Researcher: What surface of the target does the binder cover?

Modeller: It covers a loop and several helical stretches of GTPase activating protein homolog 4 (mgp4) from Dictyostelium discoideum, where charged and hydrophobic side chains mix. All structures and outcomes here come from comparing computed models, not from measurements.

Researcher: The target sequence is: IPIEEIMFKQKSKFPNLDIPYILVLLVNLIKKLDNGMGMKTEGIFRIPGHTSEVNALKKLINEQGEYQFPPDLYSIHPIASLLKLWLREMPQPLIPNYVYDKSLECQSIEEFIVFFKFLPASNQKIITYLAGFLNELVQPDNVVTSKMNLDNVAMVFAPSFLRCDSQDMILANVDREKTLVKLIIEGYLKLS

The starting binder, a nanobody, is: EVQLVESGGGLVQPGGSLRLSCAASGFTFDDWAMGWFRQAPGQEREFVAYITVDSGDTEYSDSAKGRFTISRDNAKNTVYLQMNSLKPEDTGVYFCAAAKDYYTQGDMYDLWGQGTQVTVSS

Folding the sequences together gives this model.
């Protein structure tokens, strides 16, 4: 479902929210679960949630319009998996294909901003929101327990930000995609 | 050159076992999740199993759970699929695939092998 359609449908319930509510819900759950220790979960975003649990969560959101998770689902890993999967399943990636090659040439956040400011407003707001969350996630006090440093997080989140359309370039672009996501996370304050 | 090369397929009787191997080269194997998919004649390719980068986490399709085991040996750049209690409906071409993250959807996998035939027949 395109971002514009999602934002249109949610406006009656969340008129002041400028990004998809599901993103806010999943990020807040990660922060609040395990007595506020969710971001310290070892292997967060690397260890998969069970596919049956991820699919059940997705079904509740898509079919029933329910944004509230069942009380017996308090595991971090299915929620983290769903966040990445939801982004990956969008019709267009957060960094649209038409700027894909140009984005991989960036060596600084300032170079990224040159075209970032011309992306659709929703894409800008979602990228900024996620970058802020991921920046918090990779702070040393979380990483000491989670073992998920900036490199690890950038690697597992690259597919949620970017999609390579060229089979010939997939391997050549892996490190470039990771590097771009690292730049975005480290430079997120300059995106706003 | 990037390669995923499957081996170990063949003809086996119902109830038998096979061990498939997939040798990887040309990329940093340790950084990739690996999956096995299969395709029966006239059918779409379907998910069998995946294993994440650290060899600790696996997922199986309903038809594979309890009978198949995926594993990886990062020192040998190889992923395996141990298939036990094979049934005729397991017949098909088995493909090794790699992705930057773990997925059950084949179209999210970036790198693919050519496949190895498994035939379960009396």
């Amino acid at each position: 479902i395109p971002i514009e359609e999602i934002m249109f449908k949610q406006k009656s319930k969340f008129p002041n929210l400028d990004i998809p509510y599901i993103l806010v819900l999943l990020v807040n759950l990660i922060k609040k679960l395990d007595n506020g220790m969710g971001m310290k979960t070892e292997g967060i975003f690397r260890i998969p949630g069970h596919t049956s649990e991820v699919n059940a969560l997705k079904k509740l959101i898509n079919e029933q319009g329910e944004y509230q998770f069942p009380p017996d689902l308090y595991s971090i890993h299915p929620i983290a998996s769903l966040l990445k999967l939801w982004l990956r399943e969008m019709p267009q990636p957060l960094i649209p294909n038409y700027v894909y090659d140009k984005s991989l040439e960036c060596q600084s956040i300032e170079e990224f901003i040159v075209f970032f400011k011309f992306l659709p407003a929703s894409n800008q707001k979602i990228i900024t929101y996620l970058a802020g969350f991921l920046n918090e996630l990779v702070q040393p006090d979380n990483v000491v327990t989670s073992k998920m440093n900036l490199d690890n997080v950038a690697m597992v989140f690259a597919p949620s930000f970017l999609r390579c359309d060229s089979q010939d370039m997939i391997l050549a672009n892996v490190d470039r995609e990771k590097t771009l996501v690292k730049l975005i996370i480290e430079g997120y304050l300059k995106l706003s | 050159e990037v390669q995923l090369v499957e081996s170990g397929g063949g003809l086996v009787q119902p109830g038998g076992s096979l061990r498939l191997s997939c040798a990887a080269s040309g990329f940093t194997f340790d950084d990739w999740a690996m999956g096995w998919f299969r395709q029966a004649p006239g059918q779409e390719r379907e998910f069998v199993a995946y294993i994440t980068v650290d060899s600790g986490d696996t997922e199986y399709s309903d038809s594979a759970k309890g009978r198949f085991t995926i594993s990886r040996d990062n020192a040998k750049n190889t992923v395996y699929l141990q298939m036990n209690s094979l049934k005729p409906e397991d017949t098909g071409v088995y493909f090794c695939a790699a992705a930057k993250d773990y997925y059950t959807q084949g179209d999210m996998y970036d790198l693919w092998g050519q496949g190895t035939q498994v035939t379960v027949s009396s």

Numbering is sequential along each chain. Each variant is made from and compared with the reference, the best design so far. After Val53Ala, does binding go down?

Modeller: Yes, it is predicted to drop sharply. Val53, in the binder's CDR2 loop, rests against the target's Arg46, and with alanine the complex cannot be placed reliably. Valine's branched side chain may supply contact or loop support that a lone methyl group cannot. Val53 stays.

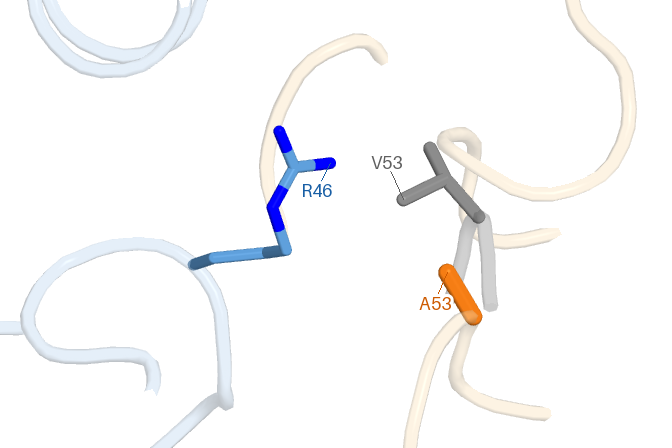
Val53Ala is shown near the target's Arg46, with the old side chain gray, the new one orange and target residues blue. The close-ups each come from a single predicted structure, whose polar contacts are dashed; a bond that most other predictions lack is treated as absent in the text.

Researcher: Does Leu111Asp retain, exceed or fall short of the reference's binding?

Modeller: It falls far short in the prediction. Leu111, in CDR3, only grazes the target's Leu171, and the aspartate variant has no dependable binding arrangement. A charge is probably costly beside that hydrophobic side chain. The reference is unchanged.

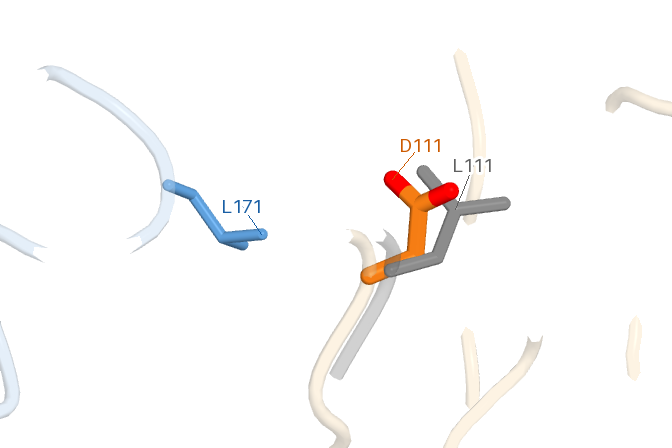
Leu111Asp is shown near the target's Leu171, with the old binder laid onto the new pose.

Researcher: What does Leu111Phe do to complex formation?

Modeller: Complex formation is predicted to be strongly favoured. Where leucine hardly reaches the target's Leu171, phenylalanine lies against both Ile170 and Leu171. Together with the aspartate result, this suggests that the helical patch rewards a large hydrophobic partner. This variant becomes the reference.

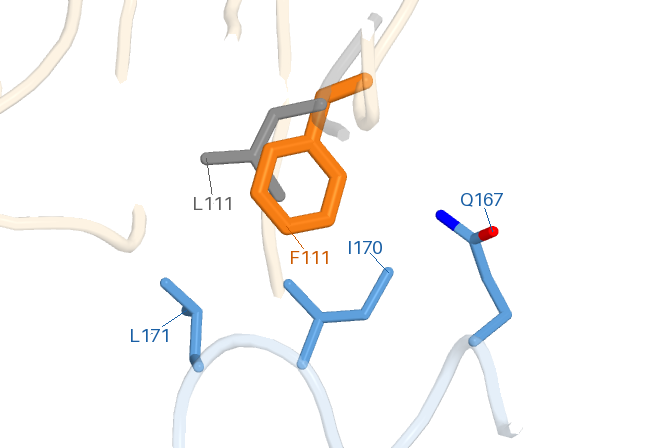
Leu111Phe is shown with the target's Gln167, Ile170 and Leu171.

Researcher: If Glu59Asn is the only difference from the reference, does binding remain the same?

Modeller: Yes, predicted binding is about the same. Glu59, in CDR2, touches the target's Thr51 and hydrogen-bonds to its side chain and backbone. Asparagine keeps these interactions, bonds to the Gly49 backbone and touches His50, while the binder's Met108 reaches the target's Glu89. The additions bring no clear benefit, so Glu59 stays.

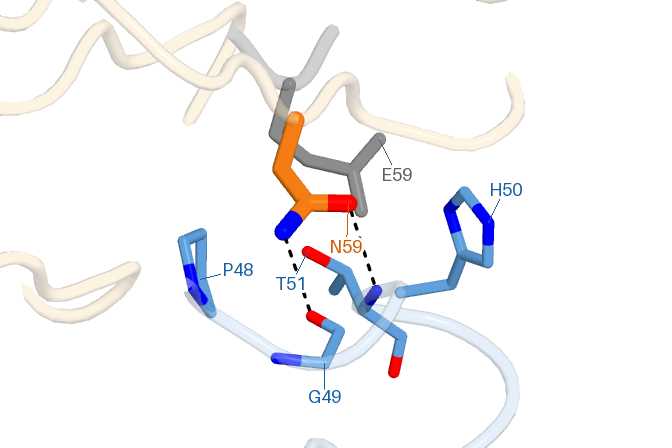
Glu59Asn is shown with the target's Pro48, Gly49, His50 and Thr51.

Researcher: If we make Trp32Asn, do we lose affinity?

Modeller: Yes, predicted affinity falls steeply. Trp32, in CDR1, covers the target's Leu171 and Val174, and with asparagine no trustworthy pose emerges. A small polar amide presumably cannot replace a broad ring on this hydrophobic surface. Trp32 is kept.

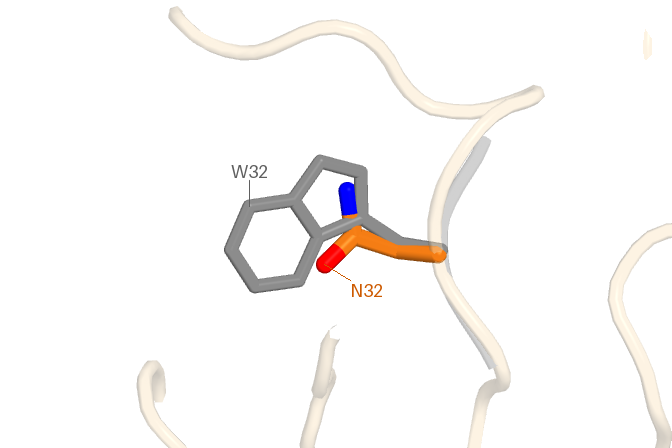
Trp32Asn is shown with the old binder laid onto the new pose and no target residue close enough to draw.

Researcher: After Glu59Asp, does binding go down?

Modeller: No, it is predicted to rise slightly. Aspartate preserves glutamate's contact and hydrogen bonds with the target's Thr51. The binder's Met108 again reaches the target's Glu89, but that also happens with asparagine, so the contacts do not explain the gain. Perhaps being both short and charged helps. Asp59 joins Phe111 in the reference.

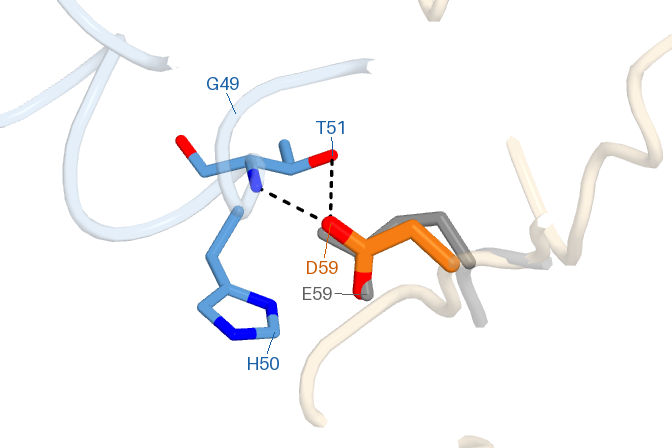
Glu59Asp is shown with the target's Gly49, His50 and Thr51.

Researcher: Does Tyr103Trp match the reference's binding, exceed it or fall short?

Modeller: It is predicted to fall short. Tyr103, in CDR3, leans on the target's Arg88, and tryptophan extends to Lys84 and Leu85 as well. The binder's Trp32 and Lys100 gain contact with the target's Val174, but Lys100 leaves Pro159 and loses its salt bridge to Glu177. The bulkier ring may shift the loop at that pairing's expense. Tyr103 stays.

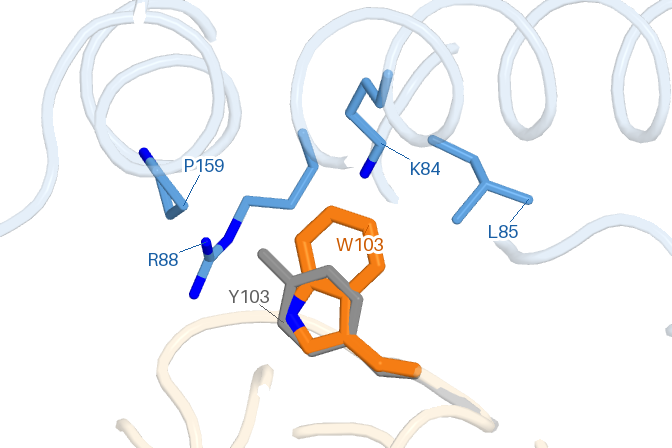
Tyr103Trp is shown with the target's Lys84, Leu85, Arg88 and Pro159.

Researcher: How does Met108Tyr affect complex formation?

Modeller: It is predicted to leave it essentially unaffected. Met108, in CDR3, touches the target's Leu85, Arg88 and Glu89. Tyrosine keeps Arg88 and Glu89 but gives up Leu85. The binder's Asp57 gains contact with the target's Ile47, while its Gln105 loses a hydrogen bond to Glu89. These changes may offset one another, and the swap is not kept.

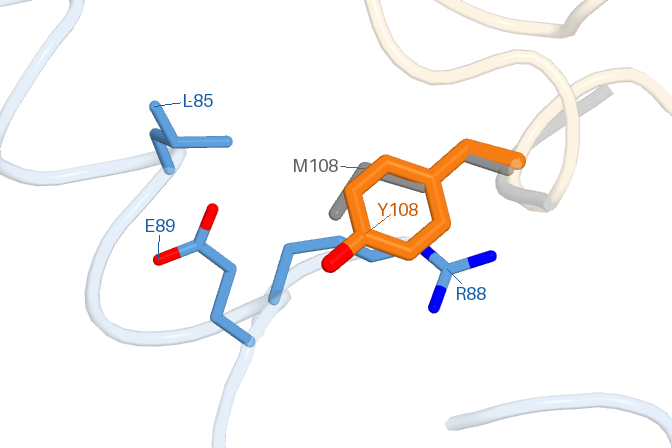
Met108Tyr is shown with the target's Leu85, Arg88 and Glu89.

Researcher: With Met108Phe as the only difference, does binding remain the same?

Modeller: No, modelled binding increases slightly. Like tyrosine, phenylalanine lies against the target's Arg88 and Glu89 and loses Leu85, but here the binder's Gln105 keeps its hydrogen bond. A ring without a hydroxyl may suit the hydrocarbon portions of those charged side chains without disturbing polar neighbours. Phe108 enters the reference.

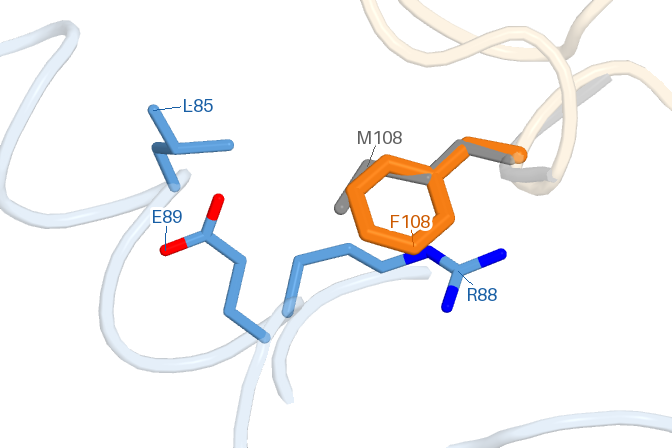
Met108Phe is shown with the target's Leu85, Arg88 and Glu89.

Researcher: Do we lose affinity with Asp110His?

Modeller: No, predicted affinity is roughly kept. At this CDR3 position, either residue touches the target's Ile170 and makes a backbone hydrogen bond to Gln167. A backbone bond needs no particular side chain, which may explain the tolerance. The binder's Tyr102 also gains contact with the target's Ile47, without clear benefit. Asp110 stays.

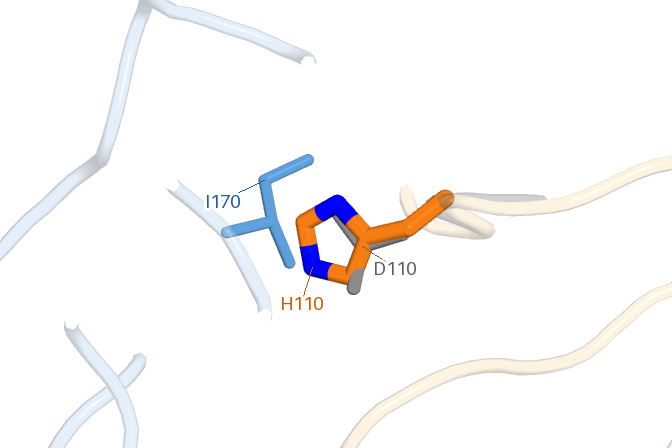
Asp110His is shown with the target's Ile170.

Researcher: After Lys100Phe/Phe108Lys, does binding go down?

Modeller: Yes, it is predicted to fall a long way, with no reliable pose to inspect. These CDR3 swaps remove the lysine that touches the target's Pro159 and pairs with Glu177, and replace the ring beside the target's Arg88 and Glu89 with a positive charge. Either could be harmful, and their effects cannot be separated. Neither is kept.

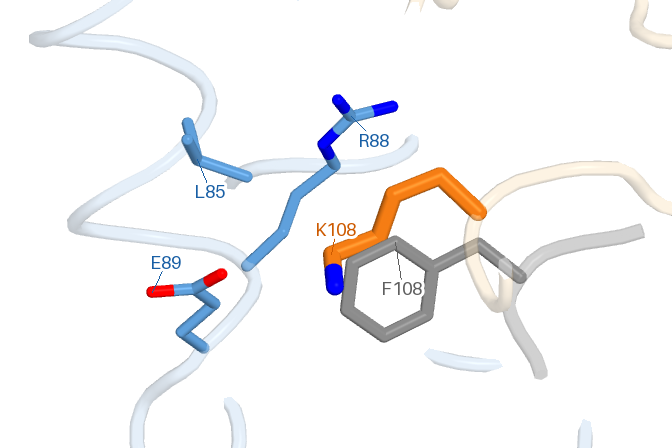
Phe108Lys is shown with the target's Leu85, Arg88 and Glu89.

Researcher: Does Phe27Leu retain, exceed or fall short of the reference's binding?

Modeller: It retains about the same predicted binding. Phe27, in CDR1, sits against the target's Leu171, which leucine only brushes. The binder's Val2 and Phe111 also lose touch with Leu171, while its Tyr102 gains the target's Ile47. Some of the contact around Leu171 thus seems dispensable. The reference keeps Phe27.

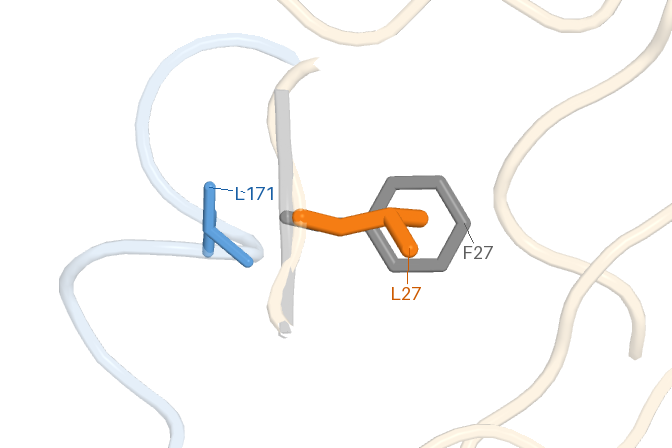
Phe27Leu is shown with the target's Leu171.

Researcher: What is the outcome of Lys100Glu/Tyr102Asn for complex formation?

Modeller: It is predicted to be strongly disfavoured. In CDR3, Glu100 still touches the target's Pro159, but puts a like charge near Glu177 in place of a salt bridge. Tyr102 rests on the target's Pro48 and Ser81 and hydrogen-bonds to the serine, whereas asparagine merely skims Pro48. The binder's Tyr50 and Asp57 leave Pro48, although its Tyr50 and Tyr103 gain hydrogen bonds to the target's Thr51 and Arg88, respectively. Repulsion and the missing ring may both contribute, but neither swap is isolated. The reference stands.

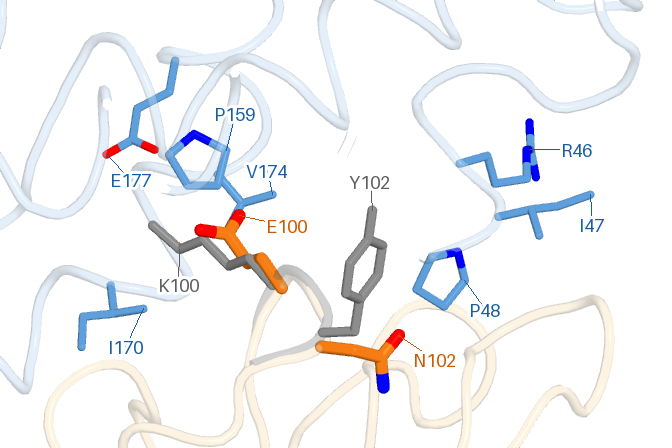
Lys100Glu/Tyr102Asn is shown with target residues including Pro48, Pro159 and Glu177.

Researcher: If Tyr102Gln is the only difference, does binding remain the same?

Modeller: No, it is expected to decrease greatly. Glutamine abandons the target's Ser81, touching Arg46 and Pro48 and hydrogen-bonding to the backbone of Phe45 and Arg46. Elsewhere, the binder's Asp57 trades the target's Pro48 for a salt bridge with Arg46, its Asp59 bonds to His50, and its Lys100 reaches Val174. The binder's Val2 and Trp32 lose the target's Leu171. The new interactions apparently cannot replace a ring seated against Pro48 and Ser81, so Tyr102 stays.

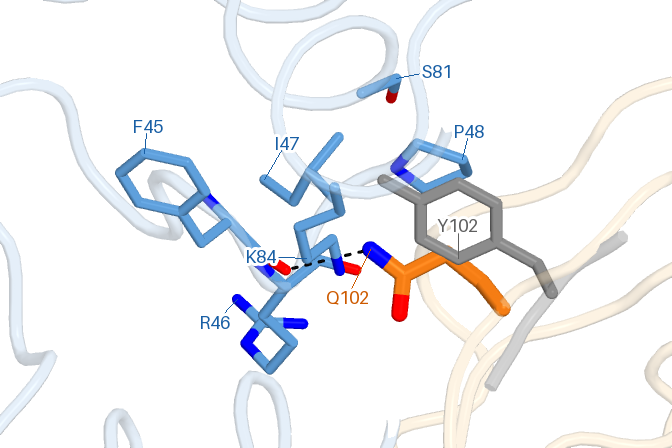
Tyr102Gln is shown with target residues including Phe45, Arg46, Pro48 and Ser81.

Researcher: Which design ranks best overall?

Modeller: Glu59Asp/Met108Phe/Leu111Phe, which has a confidently modelled interface and is predicted to bind far better than the start. Leu111Phe gives the large step and the other swaps slight ones. Its sequence is: EVQLVESGGGLVQPGGSLRLSCAASGFTFDDWAMGWFRQAPGQEREFVAYITVDSGDTDYSDSAKGRFTISRDNAKNTVYLQMNSLKPEDTGVYFCAAAKDYYTQGDFYDFWGQGTQVTVSS

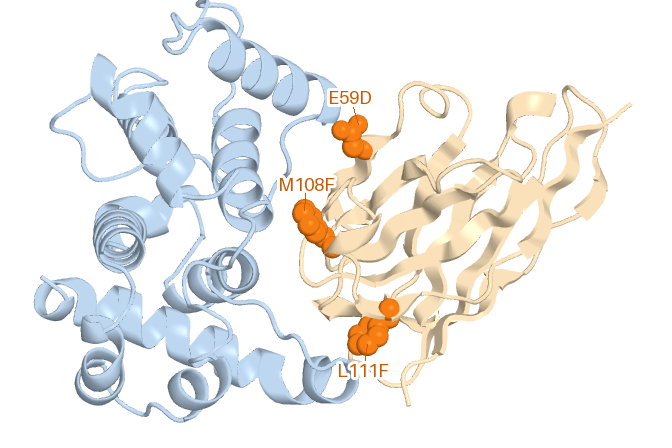
The whole final complex is shown with the target pale blue, the binder pale orange and the side chains that differ from the start as orange spheres.

Researcher: What does this target want from a binder?

Modeller: The predictions favour large hydrophobic side chains over the target's Ile170 and Leu171, chiefly the binder's Phe111 and Trp32. They favour the binder's Tyr102 against the target's Pro48 and Ser81, and valine over alanine at binder position 53, although its Arg46 contact is absent from the final model. The binder's Lys100 opposite the target's Glu177 also looks valuable, though no swap tests it alone. Smaller preferences are the binder's Asp59 beside the target's Thr51 and its Phe108 against Arg88 and Glu89. Binder positions 27 and 110 tolerate leucine and histidine, respectively.

The predictions argue against small polar or charged residues on the hydrophobic patch, amides in place of the binder's Tyr102, tryptophan at its position 103, and probably an acid facing the target's Glu177. They favour added contacts only where the important existing ones survive.